The target was the HTH-type transcriptional regulator PuuR from Psychrobacter.

Target sequence: MTTFFSDEWKEPKARVVVTPKDLIELSEPSSRVSLKQVYNCSTTKNLGFLIETYQPNSSTEEKIAHEGEEIGTVIEGKVLIRIEETTYLLNEGDSYVIDTIKPHTFINPTDGVTRIVSAHTPTTY

Starting nanobody, numbered sequentially along the chain: QVQLQESGGGLVQPGGSLRLSCAASGFTPDYLLESWVRQAPGEGREWVSDIFLENGNTFYADSVKGRFTIARDNVKNTLYLLMDSLKSDDTAVYYCARLTYERSDDGAITFDHWGQGTQVTVSS

Predicted starting complex, target first:
Amino acid sequence: MTTFFSDEWKEPKARVVVTPKDLIELSEPSSRVSLKQVYNCSTTKNLGFLIETYQPNSSTEEKIAHEGEEIGTVIEGKVLIRIEETTYLLNEGDSYVIDTIKPHTFINPTDGVTRIVSAHTPTTY
Amino acid sequence: QVQLQESGGGLVQPGGSLRLSCAASGFTPDYLLESWVRQAPGEGREWVSDIFLENGNTFYADSVKGRFTIARDNVKNTLYLLMDSLKSDDTAVYYCARLTYERSDDGAITFDHWGQGTQVTVSS
Repeated sequence: MTTFFSDEWKEPKARVVVTPKDLIELSEPSSRVSLKQVYNCSTTKNLGFLIETYQPNSSTEEKIAHEGEEIGTVIEGKVLIRIEETTYLLNEGDSYVIDTIKPHTFINPTDGVTRIVSAHTPTTY
Repeated sequence: QVQLQESGGGLVQPGGSLRLSCAASGFTPDYLLESWVRQAPGEGREWVSDIFLENGNTFYADSVKGRFTIARDNVKNTLYLLMDSLKSDDTAVYYCARLTYERSDDGAITFDHWGQGTQVTVSS
């Protein structure tokens, strides 16, 4: 969003519809895991939503504990979730509910792509 | 039932190499993966590496990437961990373990079978 040569700056409006081109990539360009945020510009929202794509045999970095909760659903493929010393295997269609204060890692152990949709709070991602 | 027996640990100088073995005996139903897990004195267990039964894919903890190699000989029913460029931080008891598809009440898949462990000591 750029204002070209205008003396007036307008605050972006919250969107009802967020299209694929409006998604904001949160991952580093070299990452084999894509985390695309559904951005809506609203300052009153406390929910984040991600569209996550895991390339074959890829994983997130282990995250340091932070406040929050995350729920998600595997819409394609499989994922392993490691939370401290516990491992969970989720198949396509499975959902998870995790407390993100605990260290966690997501792993795509397959030769295919895994896709997850997830929601989290707070929106500190 | 399955019995897992680790071997190949020992005392080595920094920069040295070791090969750990884990021989399995007995009948094992289908399992998802085998792992090497280590525990240093006074610390919790740390996943070191996994190998997945379905496709042979491997995963390594960041602390060992590029230095350790997991491999499996399916004919001998033996899991290996090749450890190169060992550091003092690698000092621990190393366990092999198997994860089955059986879920607990909270949906977790836990290691059902553990070995007795083999001590690796890296001293300067």

All structures and binding outcomes were predictions drawn from modelled interfaces, and none was measured.

## Variant 1: Leu33→Phe + Glu54→Lys

Next to the starting nanobody, the Leu33→Phe + Glu54→Lys variant was predicted to bind better, and it became the baseline. In CDR1, Leu33 had only grazed target Leu80 and Arg82, whereas the larger Phe33 packed against both and against Ile107. In CDR2, Glu54 had lacked a stable partner, but Lys54 lay against target Asn57 and formed a salt bridge with Asp111. Fuller packing and a complementary charge were both plausible contributors, although the whole nanobody also shifted on the target.

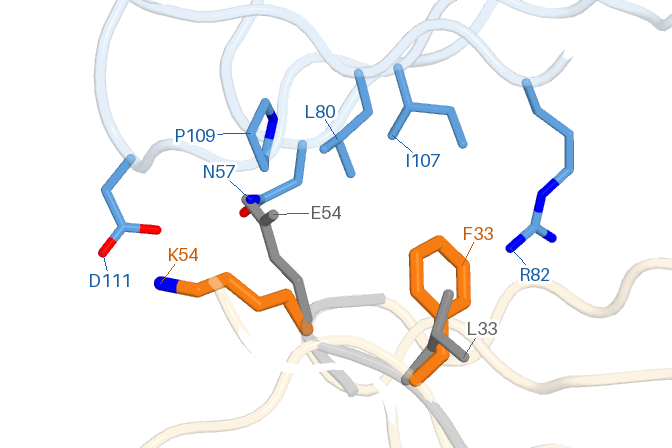
Leu33→Phe + Glu54→Lys, with the earlier binder superposed on the new pose, old side chains in gray, new ones in orange, and target residues including Leu80, Ile107 and Asp111 in blue. In every panel, a dashed line is a polar contact in that particular model; only those that persist from model to model count as bonds in the text.

## Variant 2: Asn57→Ile + Ile109→Leu

Versus the baseline, the Asn57→Ile + Ile109→Leu variant was computed to be much the stronger binder, and both replacements were carried forward. In CDR2, the binder's Asn57 had brushed target Ser59, and Ile57 extended this light contact to Thr60, Thr105 and Ile107. In CDR3, Leu109 kept the backbone hydrogen bond and packing with target Thr87 and also reached Leu89. Elsewhere, binder Phe33 exchanged target Arg82 for Thr87, and binder Asn55 gained a hydrogen bond to Ser59. A better nonpolar fit may have helped, but neither replacement could be credited alone.

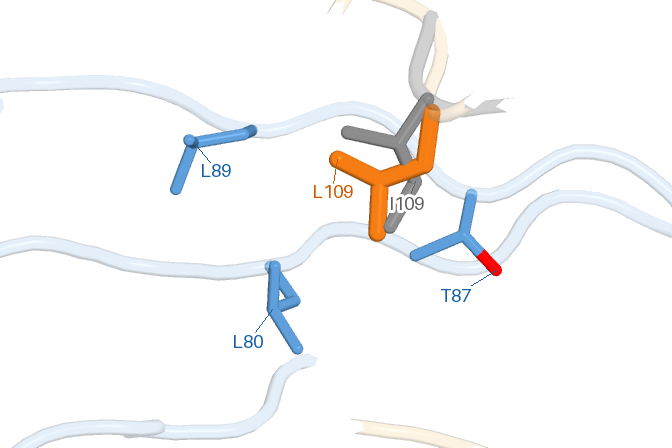
Ile109→Leu beside target Leu80, Thr87 and Leu89.

## Variant 3: Asp50→Gly + Phe52→Leu

Where Asp50→Gly + Phe52→Leu was introduced in CDR2, predicted affinity fell sharply, and the baseline was kept. Glycine, having no side chain, gave up the salt bridge from Asp50 to target Arg82. Phe52 had covered target Ile107 and Pro109, while the smaller leucine reached only Ile107. The penalty probably reflected some combination of the missing charge pair and thinner hydrophobic packing.

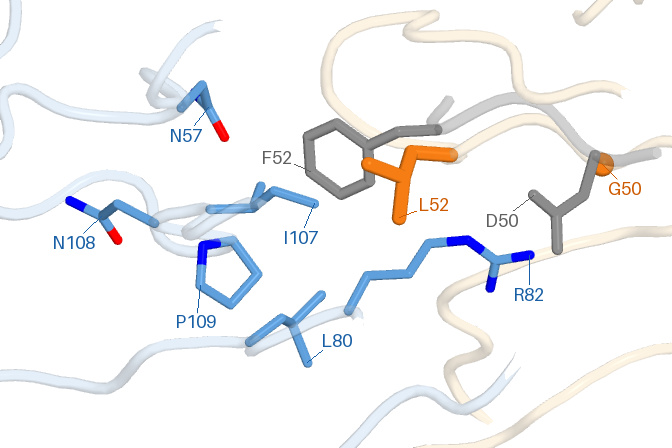
Asp50→Gly + Phe52→Leu with target Arg82, Ile107 and Pro109.

## Variant 4: Phe59→Tyr + Asp106→Tyr

In the model, Phe59→Tyr + Asp106→Tyr greatly weakened the interface, so neither was retained. Phe59 in CDR2 had rested on target Arg82, Thr105 and Ile107, but Tyr59 kept only Ile107. Position 106 in CDR3 skimmed target Tyr88 with either side chain. The contacts suggested that the added hydroxyl at 59 fitted poorly, though a cost at 106 could not be excluded.

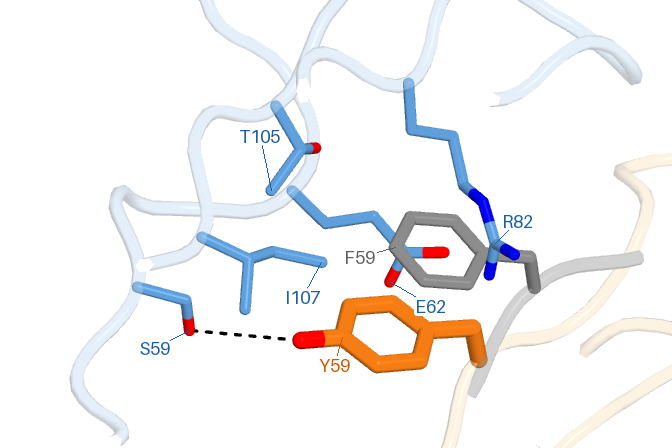
Phe59→Tyr near target Arg82, Thr105 and Ile107.

## Variant 5: Asp50→Glu + Lys54→Arg

The Asp50→Glu + Lys54→Arg variant's modelled affinity was lower than that of the baseline, which stood. Both CDR2 replacements conserved charge. Glu50 still paired with target Arg82 and now packed against it, while Arg54 reproduced the lysine's contacts with target Asn57 and Asp111. The contacts therefore did not explain the decline.

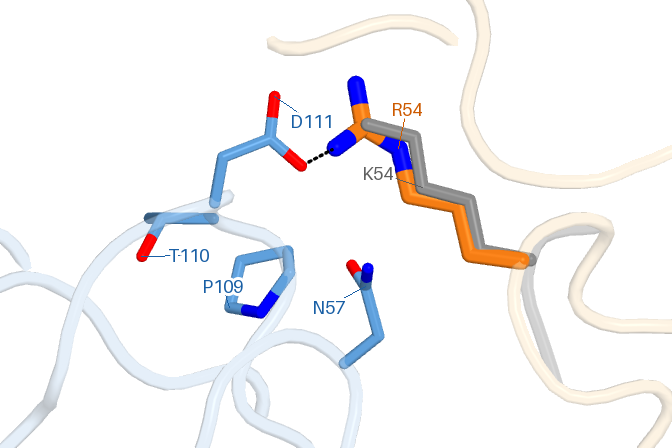
Lys54→Arg beside target Asn57 and Asp111.

## Variant 6: Lys54→Ser + Leu109→Tyr

For the binder carrying Lys54→Ser + Leu109→Tyr, predicted association was strongly disfavored relative to the baseline, and the pair was dropped. The nanobody could not be placed reliably, so its new contacts were unknown. Serine lacked the charge with which Lys54 had engaged target Asp111, and tyrosine may have been too bulky for the leucine's place on target Thr87 and Leu89.

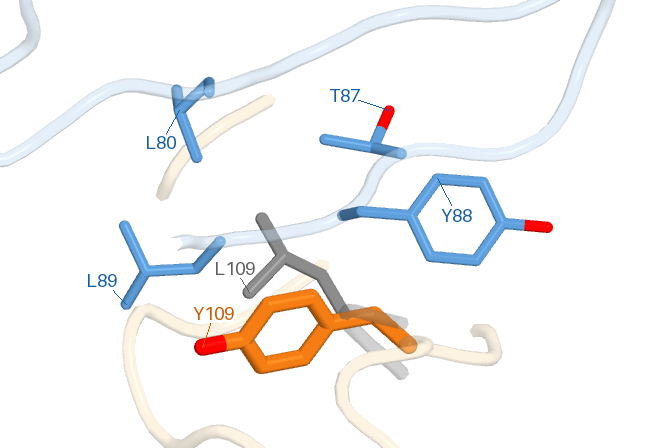
Leu109→Tyr with target Thr87, Tyr88 and Leu89.

## Variant 7: Phe52→Arg + Gly107→Met

Next to the baseline, the Phe52→Arg + Gly107→Met variant was expected to bind worse and was set aside. Arg52 packed on target Pro109 and hydrogen-bonded to its backbone, but left Ile107. In CDR3, Gly107 had made a backbone hydrogen bond with target Leu89, whereas Met107 merely brushed Tyr88. That bond may have required a loop conformation most accessible to glycine.

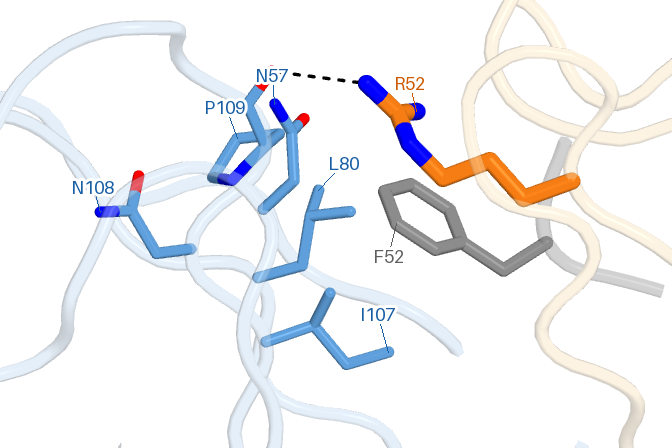
Phe52→Arg near target Ile107 and Pro109.

## Variant 8: Leu32→Phe + Gly107→Val

Versus the baseline, the Leu32→Phe + Gly107→Val variant was the weaker predicted binder and was not kept. In CDR1, Phe32 retained target Leu80 and added Pro109, although neighboring Phe33 lost Leu80. Val107, like methionine before it, forfeited the backbone bond to target Leu89. The same loss with a differently shaped side chain supported a particular role for glycine here.

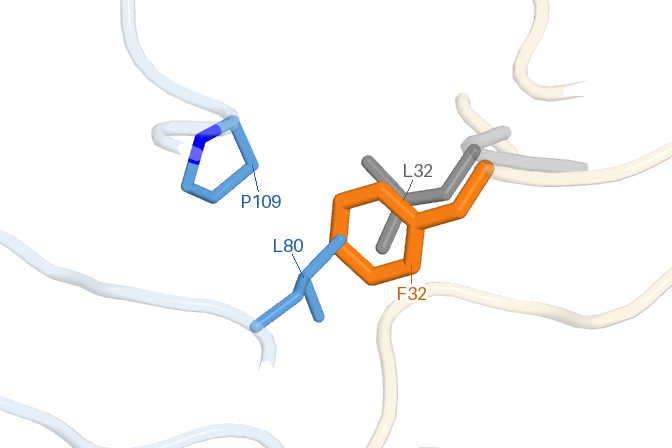
Leu32→Phe beside target Leu80 and Pro109.

## Variant 9: Phe59→Glu + Gly107→Phe

With Phe59→Glu + Gly107→Phe, computed affinity dropped steeply, leaving the baseline in place. No dependable binding arrangement emerged, so any explanation rested on the earlier contacts. Glutamate removed the ring that had covered target Arg82, Thr105 and Ile107, and any attraction to the arginine was apparently insufficient. Phe107 may also have disrupted the backbone pairing with target Leu89.

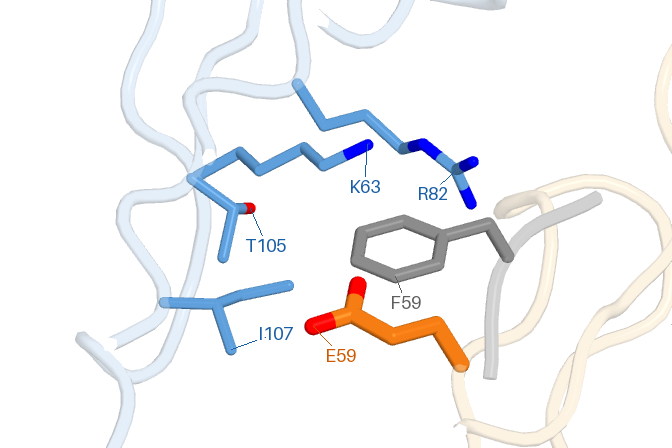
Phe59→Glu with target Lys63, Arg82, Thr105 and Ile107.

## Variant 10: Phe52→Tyr + Leu109→Pro

According to the model, Phe52→Tyr + Leu109→Pro weakened the interface, and the baseline was retained. Tyr52 stayed on target Ile107 and hydrogen-bonded to target Asn57, but no longer packed on the target's Pro109. The binder's new proline, which had no amide hydrogen to donate, lost the backbone bond to target Thr87 along with the leucine's packing. The salt bridge from binder Lys54 to target Asp111 also disappeared.

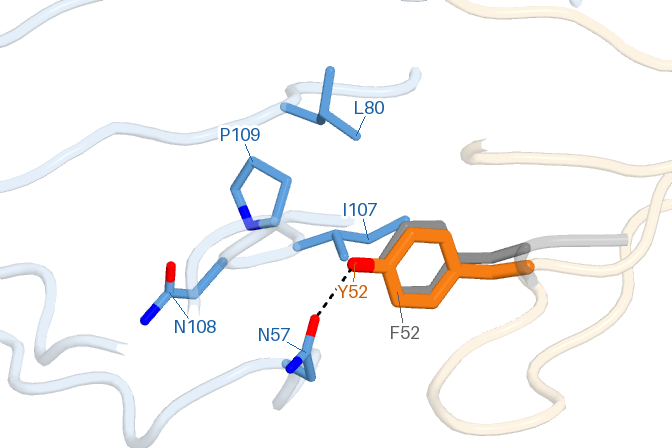
Phe52→Tyr near target Asn57, Ile107 and Pro109.

## Variant 11: Phe33→Met + Asp50→Tyr

The Phe33→Met + Asp50→Tyr variant's predicted affinity lay far below the baseline's, and it was discarded. Phe33 had spanned target Leu80, Thr87 and Ile107, while the flexible methionine scarcely reached Leu80. Tyr50 lost the salt bridge to target Arg82 and only grazed Thr87. Binder Glu46 also came close to target Glu85, possibly adding repulsion to these losses.

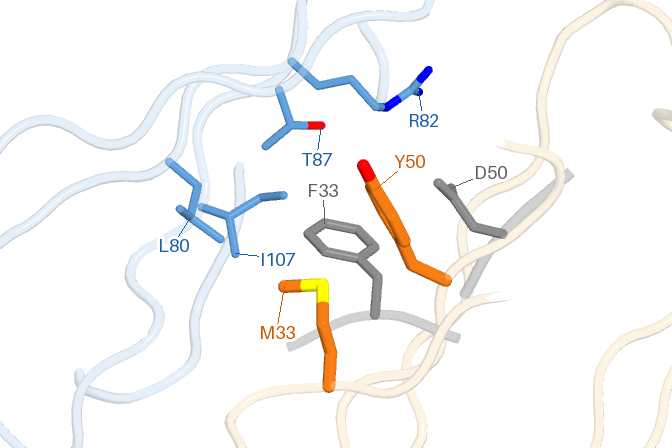
Phe33→Met + Asp50→Tyr with target Leu80, Arg82, Thr87 and Ile107.

## Variant 12: Glu34→Met + Lys54→Arg

For the binder carrying Glu34→Met + Lys54→Arg, modelled association was roughly on par with the baseline, which was kept. Position 34 in CDR1 made no lasting contact in either form, and Arg54 again engaged target Asn57 and Asp111. Arginine thus seemed an acceptable substitute for lysine, pointing indirectly to Asp50→Glu as the liability in variant 5.

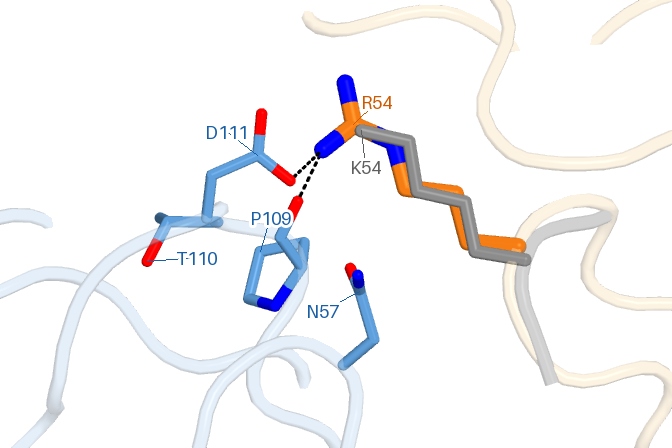
Lys54→Arg with target Asn57, Pro109, Thr110 and Asp111.

## Variant 13: Asn55→Tyr + Leu109→Val

Next to the baseline, the Asn55→Tyr + Leu109→Val variant was predicted to bind far worse and went no further. Asn55 in CDR2 had hydrogen-bonded to target Ser59 and the backbone of target Asn57, whereas tyrosine offered only packing on the latter. Val109 preserved the leucine's contacts, although binder Phe33 lost target Thr87. The missing hydrogen bonds were the more visible explanation, but the shorter valine may have contributed.

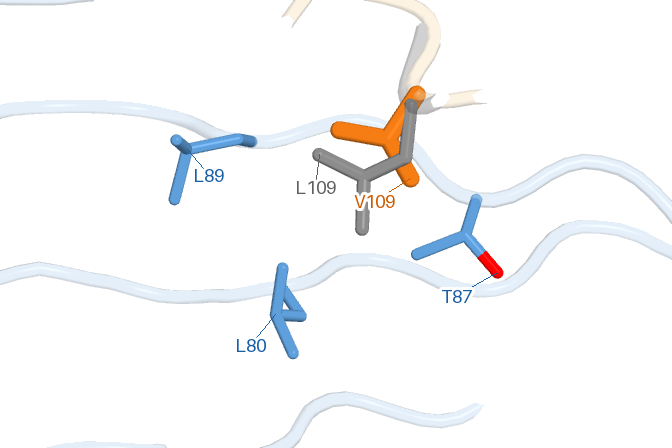
Leu109→Val beside target Leu80, Thr87 and Leu89.

## Variant 14: Phe52→Gln + Leu109→Gln

Versus the baseline, the Phe52→Gln + Leu109→Gln variant was computed to be a much weaker binder and was rejected. Gln52 lost target Ile107 and made only glancing contact with Leu80 and Pro109. Gln109 kept the leucine's contacts, adding packing on target Tyr88 and a hydrogen bond to the Leu89 backbone. These additions apparently did not repay the placement of polar amides against a largely nonpolar surface.

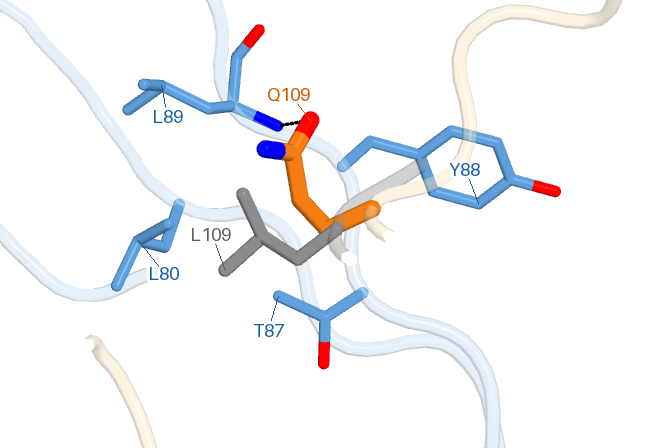
Leu109→Gln with target Thr87, Tyr88 and Leu89.

## Variant 15: Asp50→Ile + Leu109→Gln

Where Asp50→Ile + Leu109→Gln was made, expected affinity fell markedly, and the baseline remained. The model found no trustworthy placement for this nanobody. Since Gln109 had still contacted the target in variant 14, suspicion fell on isoleucine, which could not balance the charge of target Arg82, although its effect was not isolated.

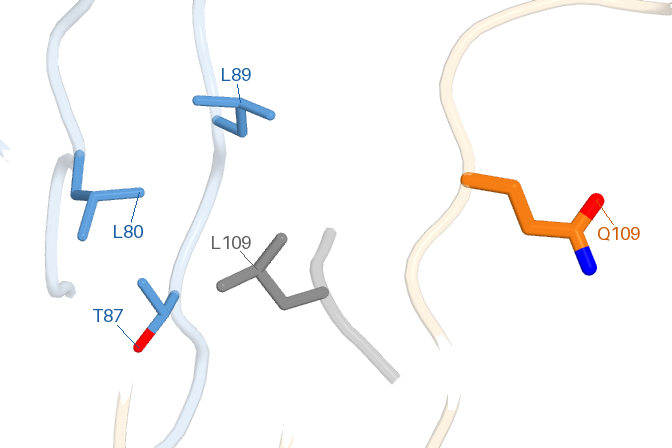
Leu109→Gln, with the variant superposed on the baseline pose, beside target Leu80, Thr87 and Leu89.

## Variant 16: Phe52→Gly + Lys54→Gln

The model indicated that Phe52→Gly + Lys54→Gln weakened the interface, so neither was adopted. Glycine abandoned the packing on target Ile107 and Pro109. Neutral Gln54 stayed against target Asn57 but lost the salt bridge to Asp111. Binder Ile57 now packed on target Ile107, perhaps partly compensating for the absent ring.

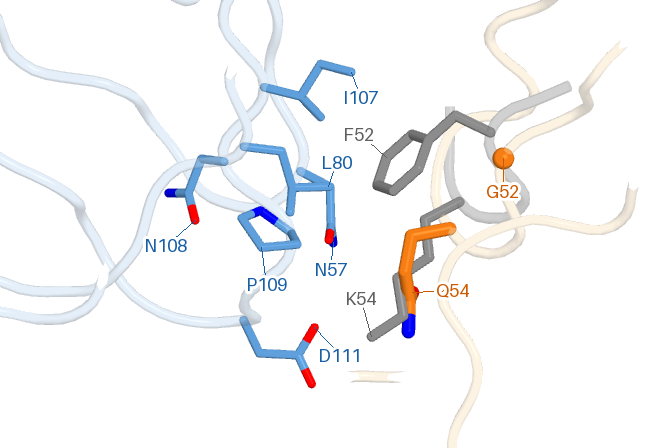
Phe52→Gly + Lys54→Gln with target Asn57, Ile107, Pro109 and Asp111.

## Variant 17: Phe52→Leu + Tyr101→Asn

The Phe52→Leu + Tyr101→Asn variant's computed affinity was lower than that of the baseline, which was unchanged. Leu52 again held target Ile107 without reaching Pro109. In CDR3, Tyr101 had packed on target Leu89 and Pro109 and hydrogen-bonded to the proline's backbone, whereas the short asparagine only skimmed Leu89. Both replacements thus withdrew contact from the same proline, a plausible cause of the decline.

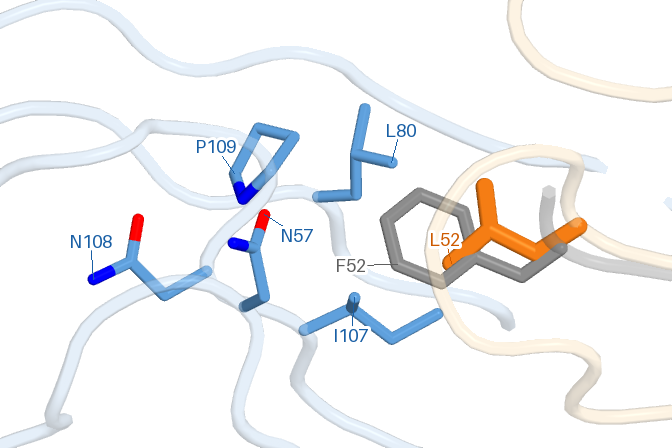
Phe52→Leu near target Leu80, Ile107 and Pro109.

## Variant 18: Leu32→Val + Phe52→Tyr

For the binder carrying Leu32→Val + Phe52→Tyr, predicted association was disfavored relative to the baseline, and the pair was not retained. The shorter Val32 hardly reached target Leu80. Tyr52 packed on target Leu80 and Ile107 but left Pro109, and binder Tyr101 lost its hydrogen bond to that proline. Both Pro109 losses had also occurred in variant 10, suggesting that the extra hydroxyl disturbed this region.

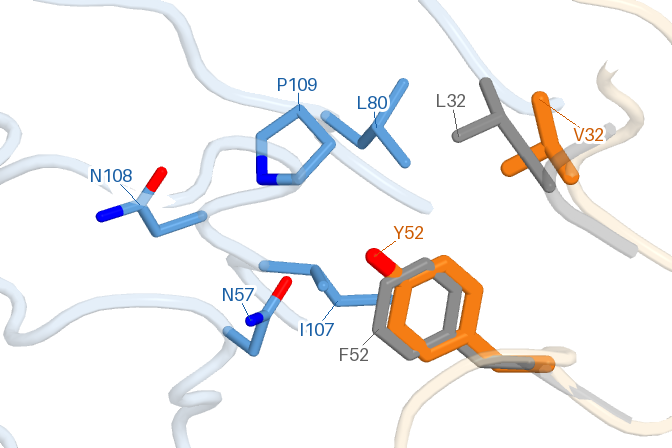
Leu32→Val + Phe52→Tyr with target Leu80, Ile107 and Pro109.

## Final design and interface preferences

The best design was variant 2, which carried Leu33→Phe + Glu54→Lys + Asn57→Ile + Ile109→Leu and was predicted to bind far better than the starting nanobody.

Final sequence: QVQLQESGGGLVQPGGSLRLSCAASGFTPDYLFESWVRQAPGEGREWVSDIFLKNGITFYADSVKGRFTIARDNVKNTLYLLMDSLKSDDTAVYYCARLTYERSDDGALTFDHWGQGTQVTVSS

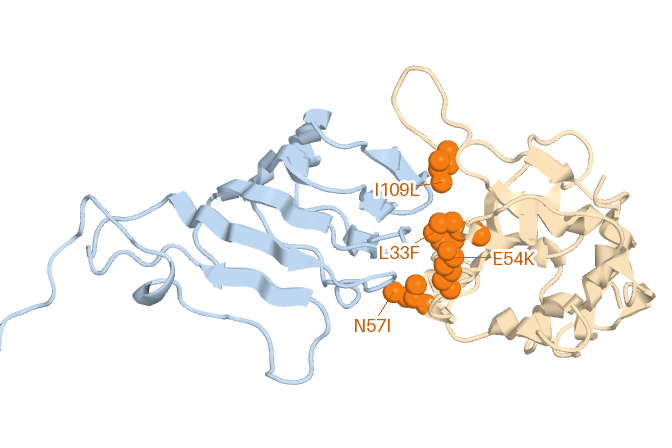
The final complex, with the target in pale blue, the binder in pale orange and the side chains that differ from the start as orange spheres.

The predictions favored a binder that covered the target's strand surface with large nonpolar side chains. Binder Leu32 and Phe33 lay on target Leu80, while Phe33, Phe52 and Phe59 converged on target Ile107, and Phe52 and Tyr101 covered target Pro109. Around this patch, they favored complementary polar groups on the binder: aspartate at 50 for target Arg82, lysine or arginine at 54 for Asp111, and asparagine at 55 for Asn57 and Ser59. In CDR3, they favored Gly107 and Leu109, whose backbones paired with target Leu89 and Thr87, respectively. Binder Arg103 formed a salt bridge with target Asp94 but was never varied.

The predictions disfavored variants that replaced binder Asp50, gave position 107 a side chain, put proline at 109, or exchanged an interface phenylalanine, even for tyrosine. Because every variant combined two replacements, these preferences remained inferences about the individual positions.